Q: The target is a putative toxin-antitoxin system antitoxin component of the TIGR02293 family, from Owenweeksia hongkongensis. The binder is an 86-residue minibinder. What are the two sequences?

Target: MNWEVKTKFVHLTANDVVMDNEKVSNSGTNYTYLGGTTQVNEPSEAYGTHSRIKLIRRGLPVQSLTIFLKESGLNRQELGHILQVSPRTMQRYDSNQMLPINVTEKLLMLNDLFEKANDVLGGDSKNISGWLHSTVPALGNQRPLDLLDTYQGFNEVMKVLGRIEWGIAS
Starting binder: SLEEKIEELKKKFEKLYKEIVEEIERNYQKQIEKIFEKLRETGDVEEAKKEIAEVTNDAQWALKARLSRLKNQYEKELKEIEEENQ

Modelled complex:
Amino acid sequence: MNWEVKTKFVHLTANDVVMDNEKVSNSGTNYTYLGGTTQVNEPSEAYGTHSRIKLIRRGLPVQSLTIFLKESGLNRQELGHILQVSPRTMQRYDSNQMLPINVTEKLLMLNDLFEKANDVLGGDSKNISGWLHSTVPALGNQRPLDLLDTYQGFNEVMKVLGRIEWGIAS
Amino acid sequence: SLEEKIEELKKKFEKLYKEIVEEIERNYQKQIEKIFEKLRETGDVEEAKKEIAEVTNDAQWALKARLSRLKNQYEKELKEIEEENQ
């Protein structure tokens, strides 16, 4: 089958469409990119907002960083920049430690973003990484990856993902 | 025959491919039309150029995502046909 795209607005080639075989990850679990580190064990935690606030205050275990790196495909430098955690601080975390509240909150926000990116850009694991590292006009010709260190930048990236999704769903 | 089943599958997915491209092109053209309407009202050429770049990039990624998922489904169904004919 010829996957070459011939359209008036673009003349995309098959090379612009990723042809790699890809495993479809199961959706429907909260915090997909954090594994089991976010278990809800209490009745009050079943109420969405309250359970997330309690989780943020409790902190995620340090292992959540390792799991997120593996599942997201980000490298440690990229994740450290987004979380505003120096390489030295990241190395100093004890395996028994809980992450600070601000780091936990950002990591949960990143999980939300990656779940959305998978819904919108999935089908090929390289699409998410490719988009995060690409220059995006709607973001002032910046990389989405470079905007994730602030809450405002995070919101702008989420908005553009929503715009792309609208073109899929139209 | 196996060859007939594969040919039918190819025709099905070529049709789906064309439908996806046409849908994204239609939505893209609607957005372009709105940008030109705004340009006629404001005269702001630089804003129009910016918005065109934005919607074009968005459409390219949307198309890429849709076609990636279509390709995966094609490969899955092809494998099922080949396994049924062992």
């Amino acid at each position: 089958m010829n996957w070459e795209v011939k359209t008036k607005f673009v003349h995309l080639t098959a090379n612009d469409v990723v042809m790699d075989n890809e495993k479809v990850s199961n959706s429907g679990t909260n915090y997909t990119y954090l594994g089991g580190t976010t278990q809800v064990n209490e009745p009050s935690e079943a109420y969405g907002t309250h359970s997330r606030i309690k989780l943020i205050r409790r902190g995620l275990p340090v292992q959540s960083l390792t799991i997120f790196l593996k599942e997201s495909g980000l490298n440690r430098q990229e994740l450290g920049h987004i979380l505003q955690v120096s390489p030295r601080t990241m190395q100093r975390y004890d395996s028994n430690q809980m992450l600070p509240i601000n780091v936990t909150e950002k990591l949960l926000m990143l999980n939300d973003l990656f779940e959305k990116a998978n819904d919108v850009l999935g089908g090929d694991s390289k699409n998410i990484s490719g988009w995060l590292h690409s220059t995006v006009p709607a973001l002032g010709n910046q990389r989405p990856l470079d905007l994730l260190d602030t809450y405002q930048g995070f919101n702008e990236v989420m908005k553009v993902l929503g715009r792309i999704e609208w073109g899929i769903a139209s | 025959s196996l060859e007939e089943k594969i040919e039918e599958l190819k025709k099905k997915f070529e049709k789906l491919y064309k439908e996806i491209v046409e849908e994204i092109e239609r939505n893209y053209q609607k957005q372009i039309e709105k940008i030109f309407e705004k340009l006629r009202e404001t005269g702001d050429v630089e804003e129009a150029k910016k918005e065109i770049a934005e919607v074009t990039n968005d459409a390219q990624w949307a198309l890429k995502a849709r076609l990636s998922r279509l390709k995966n489904q094609y490969e899955k169904e092809l494998k099922e046909i080949e396994e049924e004919n062992q």

A: Those are the two chains. The structures and binding effects discussed here are all computed predictions; none has been measured.

Q: Take N57S + A65E first, both in the binder's second helix. What happens?

A: In the starting design, Asn57 packs on the target's Pro137 and Ala65 on its Leu121. The variant is predicted to destabilize the complex strongly, and the model finds no reliable placement for it, so there are no new contacts to read. One likely reason is that Glu65 brings size and charge to a spot where a small side chain faces a leucine.

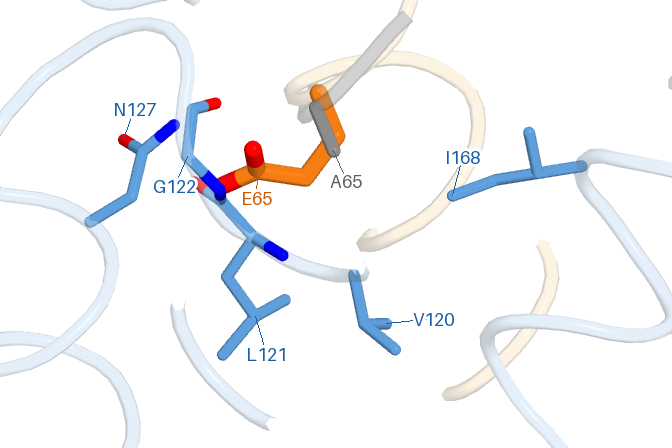
A65E laid onto the earlier design's pose, near the target's Val120, Leu121, Gly122, Asn127 and Ile168, with the old side chain gray, the new one orange and the target's residues blue. The close-ups each come from a single predicted structure, whose polar contacts are dashed; the text goes by what most predictions agree on, which may be fewer bonds.

Q: And A65H + S68Y + E75Q, again on the starting design?

A: Ala65 packs on the target's Leu121. Ser68 packs on Gly123 and hydrogen-bonds to Asn127, while Glu75, near the helix end, only grazes Met19 and Asn21. This variant too is predicted to destabilize the complex by a wide margin, with no trustworthy pose. Two small residues become large rings at once, so crowding is a fair inference, though the mutations can't be judged separately.

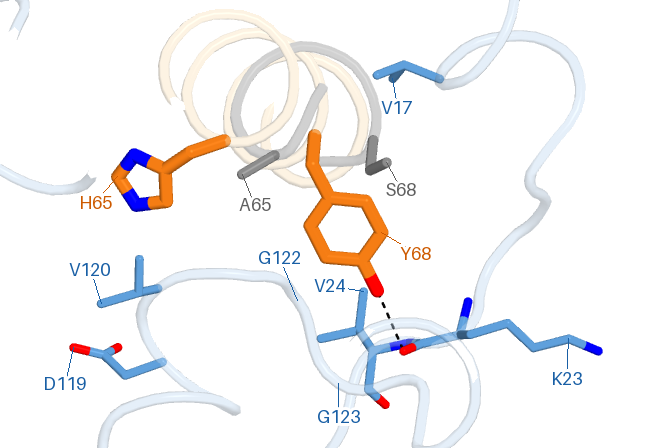
S68Y and A65H, with the target's Val17, Lys23, Val24, Asp119, Val120, Gly122 and Gly123.

Q: What about A53V + D58W?

A: Both sit in helix 2. Ala53 packs on the target's Pro137; Asp58 forms a salt bridge with Arg163 and packs on Ile164. The complex is predicted to be heavily destabilized, and the binder's position can't be modelled with confidence. Trp58 gives up the negative charge facing Arg163 and is far bulkier, which may be the problem, but A53V could contribute.

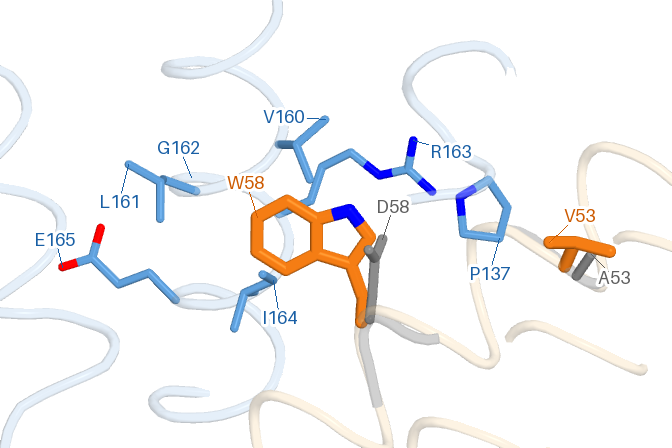
D58W and A53V laid onto the earlier design's pose, with the target's Pro137, Val160, Leu161, Gly162, Arg163, Ile164 and Glu165.

Q: Next, Q29N + E54L + L63Q?

A: Gln29, in helix 1, has no lasting contact with the target. In helix 2, Glu54 packs on the target's Pro137 and Ala138, and Leu63 on its Val5 and Leu12. The variant is predicted to destabilize the complex, less drastically than the earlier ones. Leu54 now packs on Ala138 and Arg163, Gln63 hydrogen-bonds to Thr7, and Asn29 still touches nothing steadily. The binder also shifts, and Ser68, Arg69 and Asn72 each lose a contact around the target's Asn118 and Gly123. A polar Gln63 probably suits the greasy Val5 and Leu12 less well than leucine.

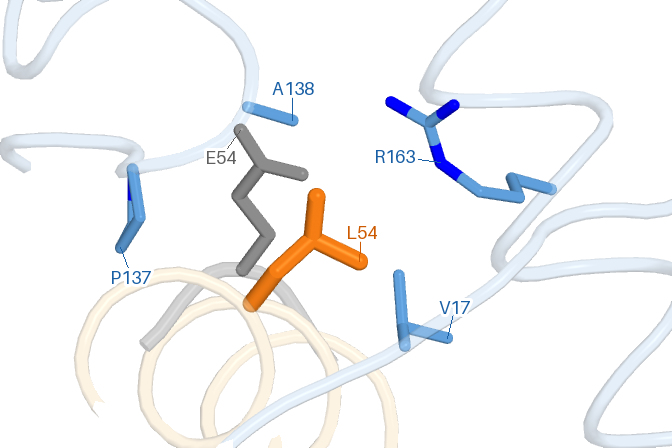
E54L, with the target's Val17, Pro137, Ala138 and Arg163.

Q: How does E25M + A62K + K64A fare?

A: Glu25, in helix 1, packs on the target's Thr7 and Phe9 and hydrogen-bonds to the backbone of Lys8. In helix 2, Ala62 brushes Ile164 and Ile168, and Lys64 packs on Val17. The prediction is strong destabilization, without a dependable pose. Lys62 puts a long, charged side chain beside two isoleucines, a plausible cause, but nothing here isolates it.

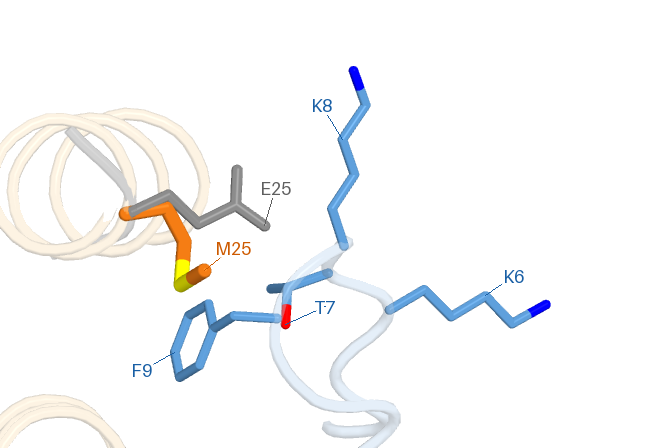
E25M laid onto the earlier design's pose, with the target's Lys6, Thr7, Lys8 and Phe9.

Q: And I24R + N57W?

A: Ile24, in helix 1, merely skims the target's Phe9 and Gly167; Asn57 packs on Pro137. The variant is predicted to destabilize the complex, though not as severely as the worst so far. That is despite new contacts: Arg24 hydrogen-bonds to the backbone of Gly167, Ile168 and Ser170, and Trp57 packs on Ser134, Val136 and Pro137. Meanwhile, Ser68, Arg69 and Asn72 lose contacts with Gly123 and the Asn118 backbone. The larger side chains may cost more there than they earn locally.

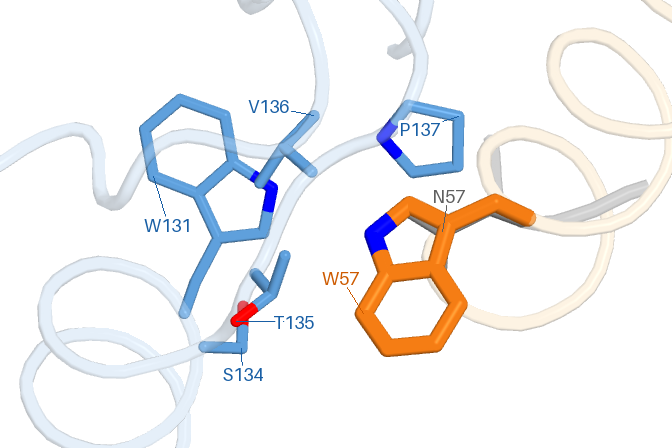
N57W, with the target's Trp131, Ser134, Thr135, Val136 and Pro137.

Q: Does V55Y + A65I behave differently?

A: Val55 just reaches the target's Arg163, and Ala65 packs on Leu121. The complex is predicted to be strongly destabilized, again with no pose worth reading. Ile65 is greasy like its leucine neighbour, so charge can't be the whole explanation at position 65; size is the likelier one, with V55Y as a possible accomplice.

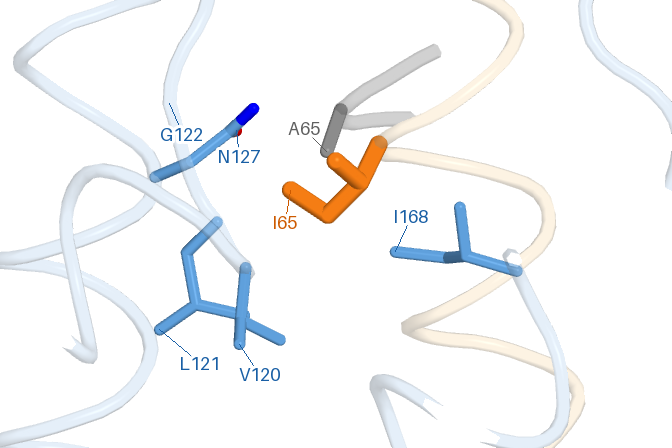
A65I, with the target's Val120, Leu121, Gly122, Asn127 and Ile168.

Q: Now Y28I + Q60R + A65K?

A: Tyr28, in helix 1, packs on the target's Phe9. Gln60 lightly touches Phe9 and Leu12, and Ala65 packs on Leu121. Destabilization is predicted once more, and it is large; the model can't place the variant reliably. Lys65 is another large replacement for that alanine, which fits a size limit, but the other two mutations remain possible causes.

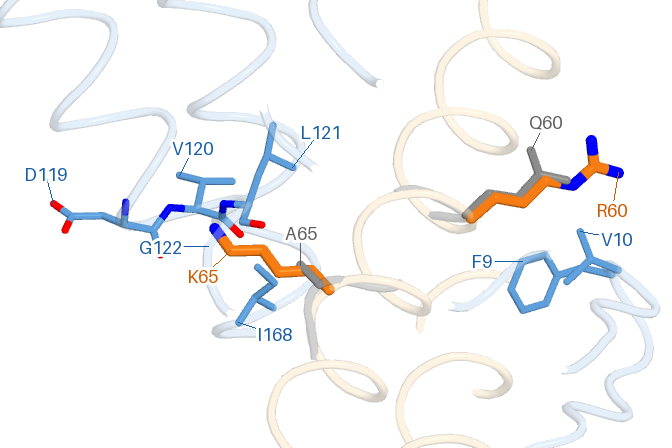
A65K and Q60R laid onto the earlier design's pose, with the target's Phe9, Val10, Asp119, Val120, Leu121, Gly122 and Ile168.

Q: What about K10D + A65G?

A: Lys10, in helix 1, has no steady contact; Ala65 packs on the target's Leu121. This variant is predicted to stabilize the complex, so both mutations enter the working design. Asp10 grazes Met1, and Gly65 lies lightly against Val120, Leu121, Gly122 and Asn127. Tyr17 adds packing on Met1 and Val21 on Val5, while Ser68 and Asn72 lose contacts with Gly123. Gly65 may relieve crowding, but K10D isn't separated from it.

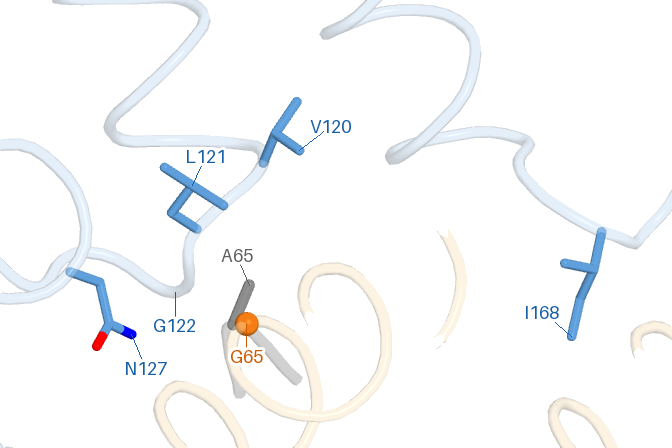
A65G, with the target's Val120, Leu121, Gly122, Asn127 and Ile168.

Q: On that updated design, what does Y28L + K64I do?

A: Tyr28 packs on the target's Phe9, and Lys64 now packs on Asn127. The pair is predicted to stabilize the complex further, and it is carried forward. Leu28 keeps the Phe9 contact and Ile64 packs on Leu12, although Ala59 loses Phe9 and Trp61 loses Asn127. A nonpolar side chain against Leu12 is a sensible reason for Ile64 to help, but the two mutations arrive together.

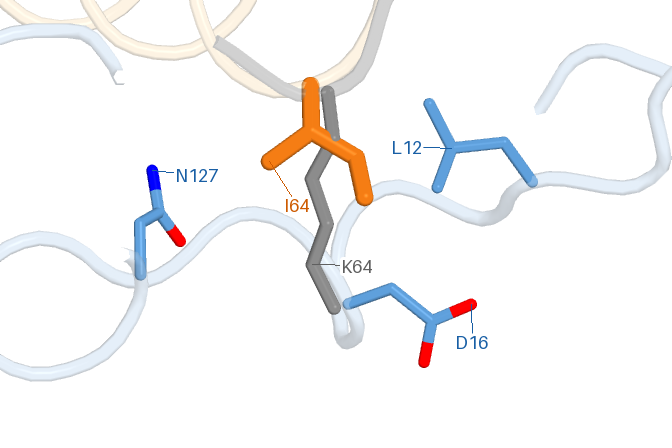
K64I, with the target's Leu12, Asp16 and Asn127.

Q: And Y17S + E25Y?

A: Tyr17 packs on the target's Met1, Trp3 and Val5 and hydrogen-bonds to the backbone of Trp3 and Val5. Glu25 packs on Thr7. The predicted stability hardly changes, so the working design stays as it is. Neither new residue holds a steady contact, and the binder shifts: Leu28 loses Phe9, Leu63 loses Leu12 and Ser68 loses Gly122, while Asn72 gains a hydrogen bond to the Gly122 backbone. The contacts alone don't explain why so much loss costs so little.

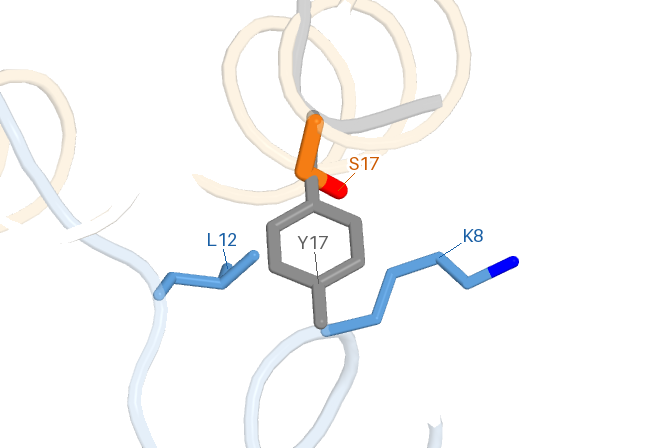
Y17S, the old binder laid onto the new pose, with the target's Lys8 and Leu12.

Q: Try E25K + E75L.

A: Glu25 packs on the target's Thr7, and Glu75 grazes Met19. The variant comes out level with the working design, which is kept. Lys25 and Leu75 hold no steady contacts, and a shift in pose costs Leu28 its packing on Phe9 and Leu63 its packing on Leu12. The contact changes would suggest a penalty, yet none is predicted.

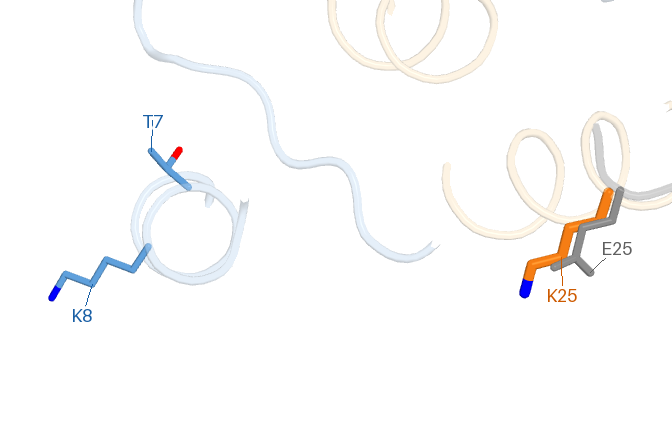
E25K, with the target's Thr7 and Lys8.

Q: What of W61Y + R69N, in helix 2?

A: Trp61 packs on the target's Leu121, Gly130, Trp131 and Ile164. Arg69 forms salt bridges with Glu22 and Asp119, hydrogen-bonds to the backbone of Asn118 and Asp119, and packs on Gly122. The variant is predicted to destabilize the complex strongly, and the working design stands. Tyr61 keeps most of the packing, losing Gly130 and gaining a hydrogen bond to Ser134. Asn69 retains only the hydrogen bond to the Asp119 backbone. Losing a positive charge beside two acidic residues is a likely cause, though W61Y may share the blame.

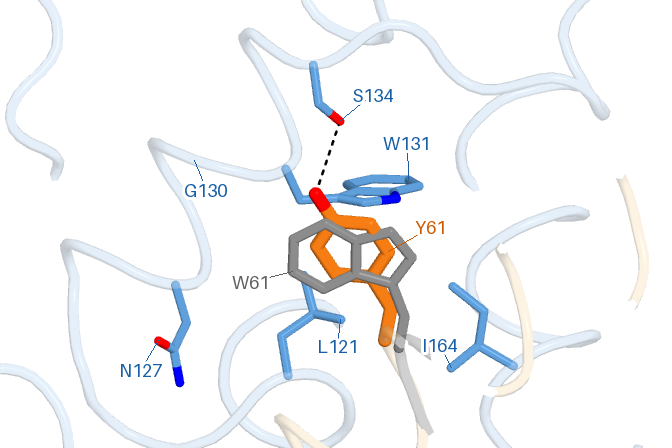
W61Y, with the target's Leu121, Asn127, Gly130, Trp131, Ser134 and Ile164.

Q: Q29V + E75R?

A: Gln29 has no steady contact, and Glu75 only skims the target's Met19. Predicted stability is about the same, and neither mutation is adopted. Val29 still finds no partner, and Arg75 barely reaches Asp20. Ala62 trades packing on Ile168 for Ile164. Side chains that hardly meet the target probably have little to change.

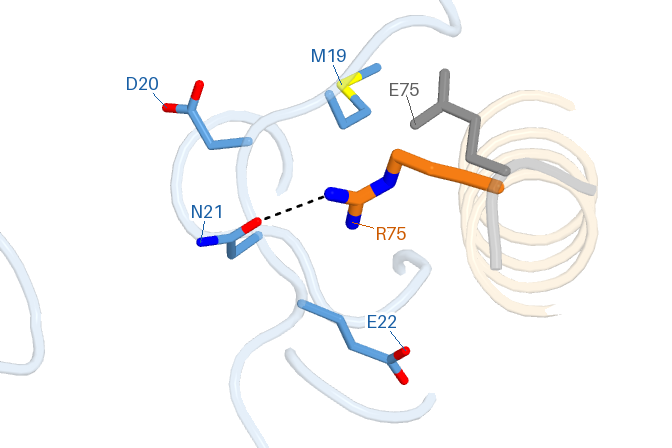
E75R, with the target's Met19, Asp20, Asn21 and Glu22.

Q: Then Y17R + D58I + A62T?

A: Tyr17 packs on the target's Met1, Trp3 and Val5, with hydrogen bonds to the backbone of Trp3 and Val5. Asp58 packs on Arg163 and Ile164 and has a salt bridge with Arg163; Ala62 packs on Ile168. Together the mutations are predicted to stabilize the complex, and all three join the working design. Arg17 merely brushes Asn2, Trp3 and Glu4. Ile58 keeps its packing without the salt bridge, and Thr62 packs on Ile164 and Gly167 and hydrogen-bonds to the Ile164 backbone. Arg66 and Asn72 also gain hydrogen bonds, to the backbone of Glu165 and Gly122. Nonpolar Ile58 plausibly suits Ile164, but the trio can't be split.

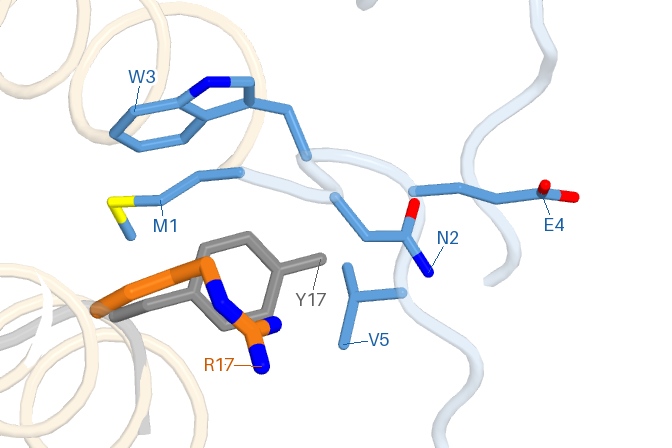
Y17R, with the target's Met1, Asn2, Trp3, Glu4 and Val5.

Q: On that design, E23P + I64V?

A: Glu23, in helix 1, has no steady contact; Ile64 packs on the target's Leu12. The prediction is a near tie, so the working design is unchanged. Pro23 stays out of contact, and Val64 packs on Asn127 instead. Glu14, Ile24 and Gln60 gain packing on Met1, Ile168 and Leu12, while Ser68 loses Gly122. Valine is a close nonpolar relative of isoleucine, which may be why little changes.

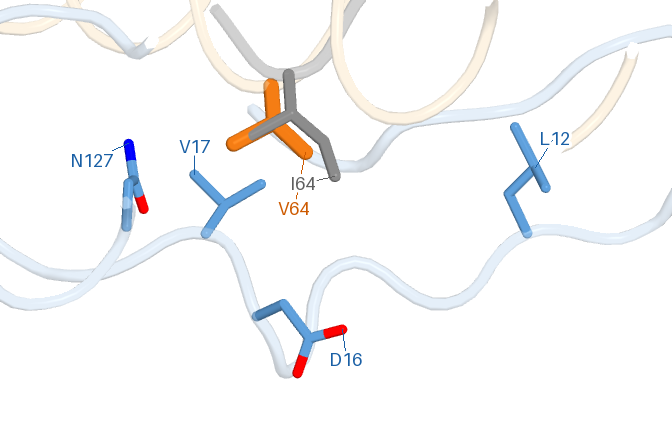
I64V, with the target's Leu12, Asp16, Val17 and Asn127.

Q: F13I + N27K, both in helix 1?

A: Phe13 packs on the target's Met1, and Asn27 on Ile168. The variant is predicted to be neither better nor worse to any meaningful degree, and isn't carried forward. Ile13 loses its steady contact, whereas Lys27 hydrogen-bonds to the backbone of Trp166. The gain and the loss may roughly offset each other.

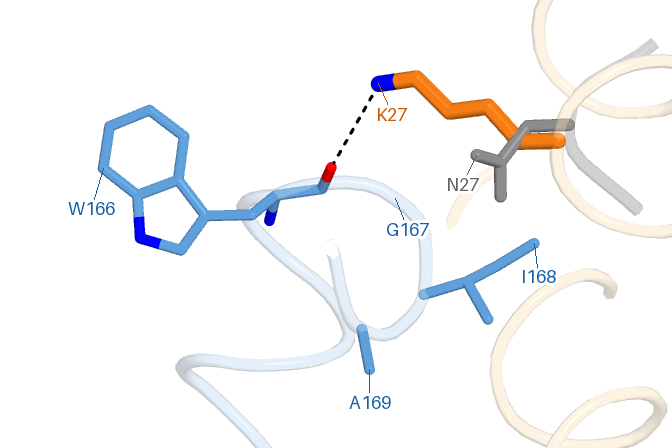
N27K, with the target's Trp166, Gly167, Ile168 and Ala169.

Q: And E23A + L28Y + T62A?

A: Glu23 touches nothing steadily, and Leu28 packs on the target's Phe9. Thr62 packs on Ile164 and Gly167 and hydrogen-bonds to the Ile164 backbone. Predicted stability again barely moves, and the working design is retained. Ala23 remains without contacts, Tyr28 still packs on Phe9, and Ala62 keeps only Ile164. Gln60 gains a hydrogen bond to the Phe9 backbone as Ser68 loses Gly122. Both leucine and tyrosine can pack on an aromatic ring, which fits the small effect.

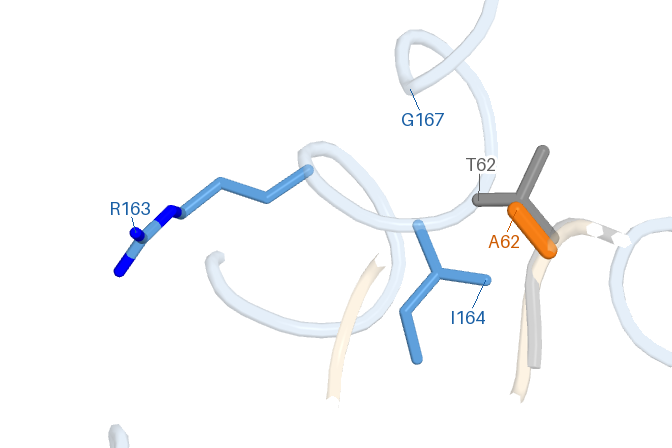
T62A, with the target's Arg163, Ile164 and Gly167.

Q: Which design is best overall?

A: The one reached with Y17R + D58I + A62T. Relative to the start it carries K10D, Y17R, Y28L, D58I, A62T, K64I and A65G, and it is predicted to form a far more stable complex.

Final binder: SLEEKIEELDKKFEKLRKEIVEEIERNLQKQIEKIFEKLRETGDVEEAKKEIAEVTNIAQWTLIGRLSRLKNQYEKELKEIEEENQ

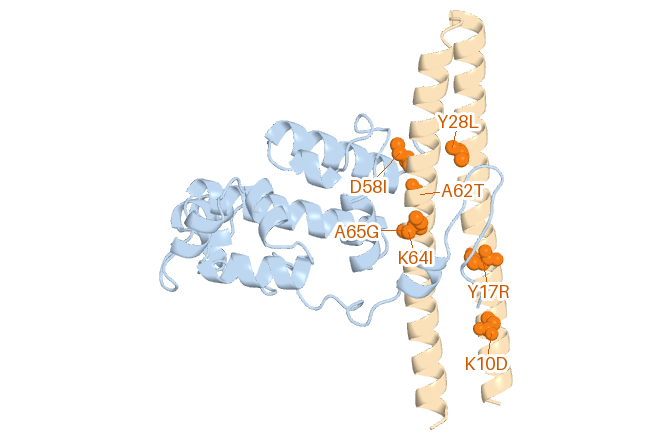
The whole final complex, target pale blue and binder pale orange, with the side chains that differ from the start as orange spheres.

Q: So what does this target want from a binder?

A: The predictions favor a second helix that carries most of the interface. Position 65, against the target's Leu121 and Gly122, should stay very small: glycine appears in a stabilizing variant, while glutamate, histidine, isoleucine and lysine all appear in strongly destabilizing ones, always with other mutations. Position 64 favors a nonpolar branched side chain near Leu12, with isoleucine and valine about equal. Leucine at 63 also suits that greasy patch, and glutamine there belongs to a worse variant.

At 58, isoleucine fits beside Arg163 and Ile164; tryptophan looks too large, though it was tried only with A53V. Position 62 accepts threonine or alanine, while lysine is a risk. Keeping Trp61 and Arg69 is the cautious choice: one packs on Trp131 and Ile164, the other pairs its positive charge with Asp119, and changing both is costly. Asn57, beside Pro137, is also best left alone, since both variants that alter it do worse.

Helix 1 looks more forgiving. Position 28 wants a side chain that packs on Phe9, and leucine and tyrosine both serve. Positions 23, 29 and 75, the last at the far end of helix 2, make little or no contact and offer little leverage. The main things to avoid are bulk at 65 and lost charge at 69. New contacts at the edge are no guarantee either, as I24R + N57W shows. Because most mutations were tested in groups, these remain preferences to test one at a time, not settled rules.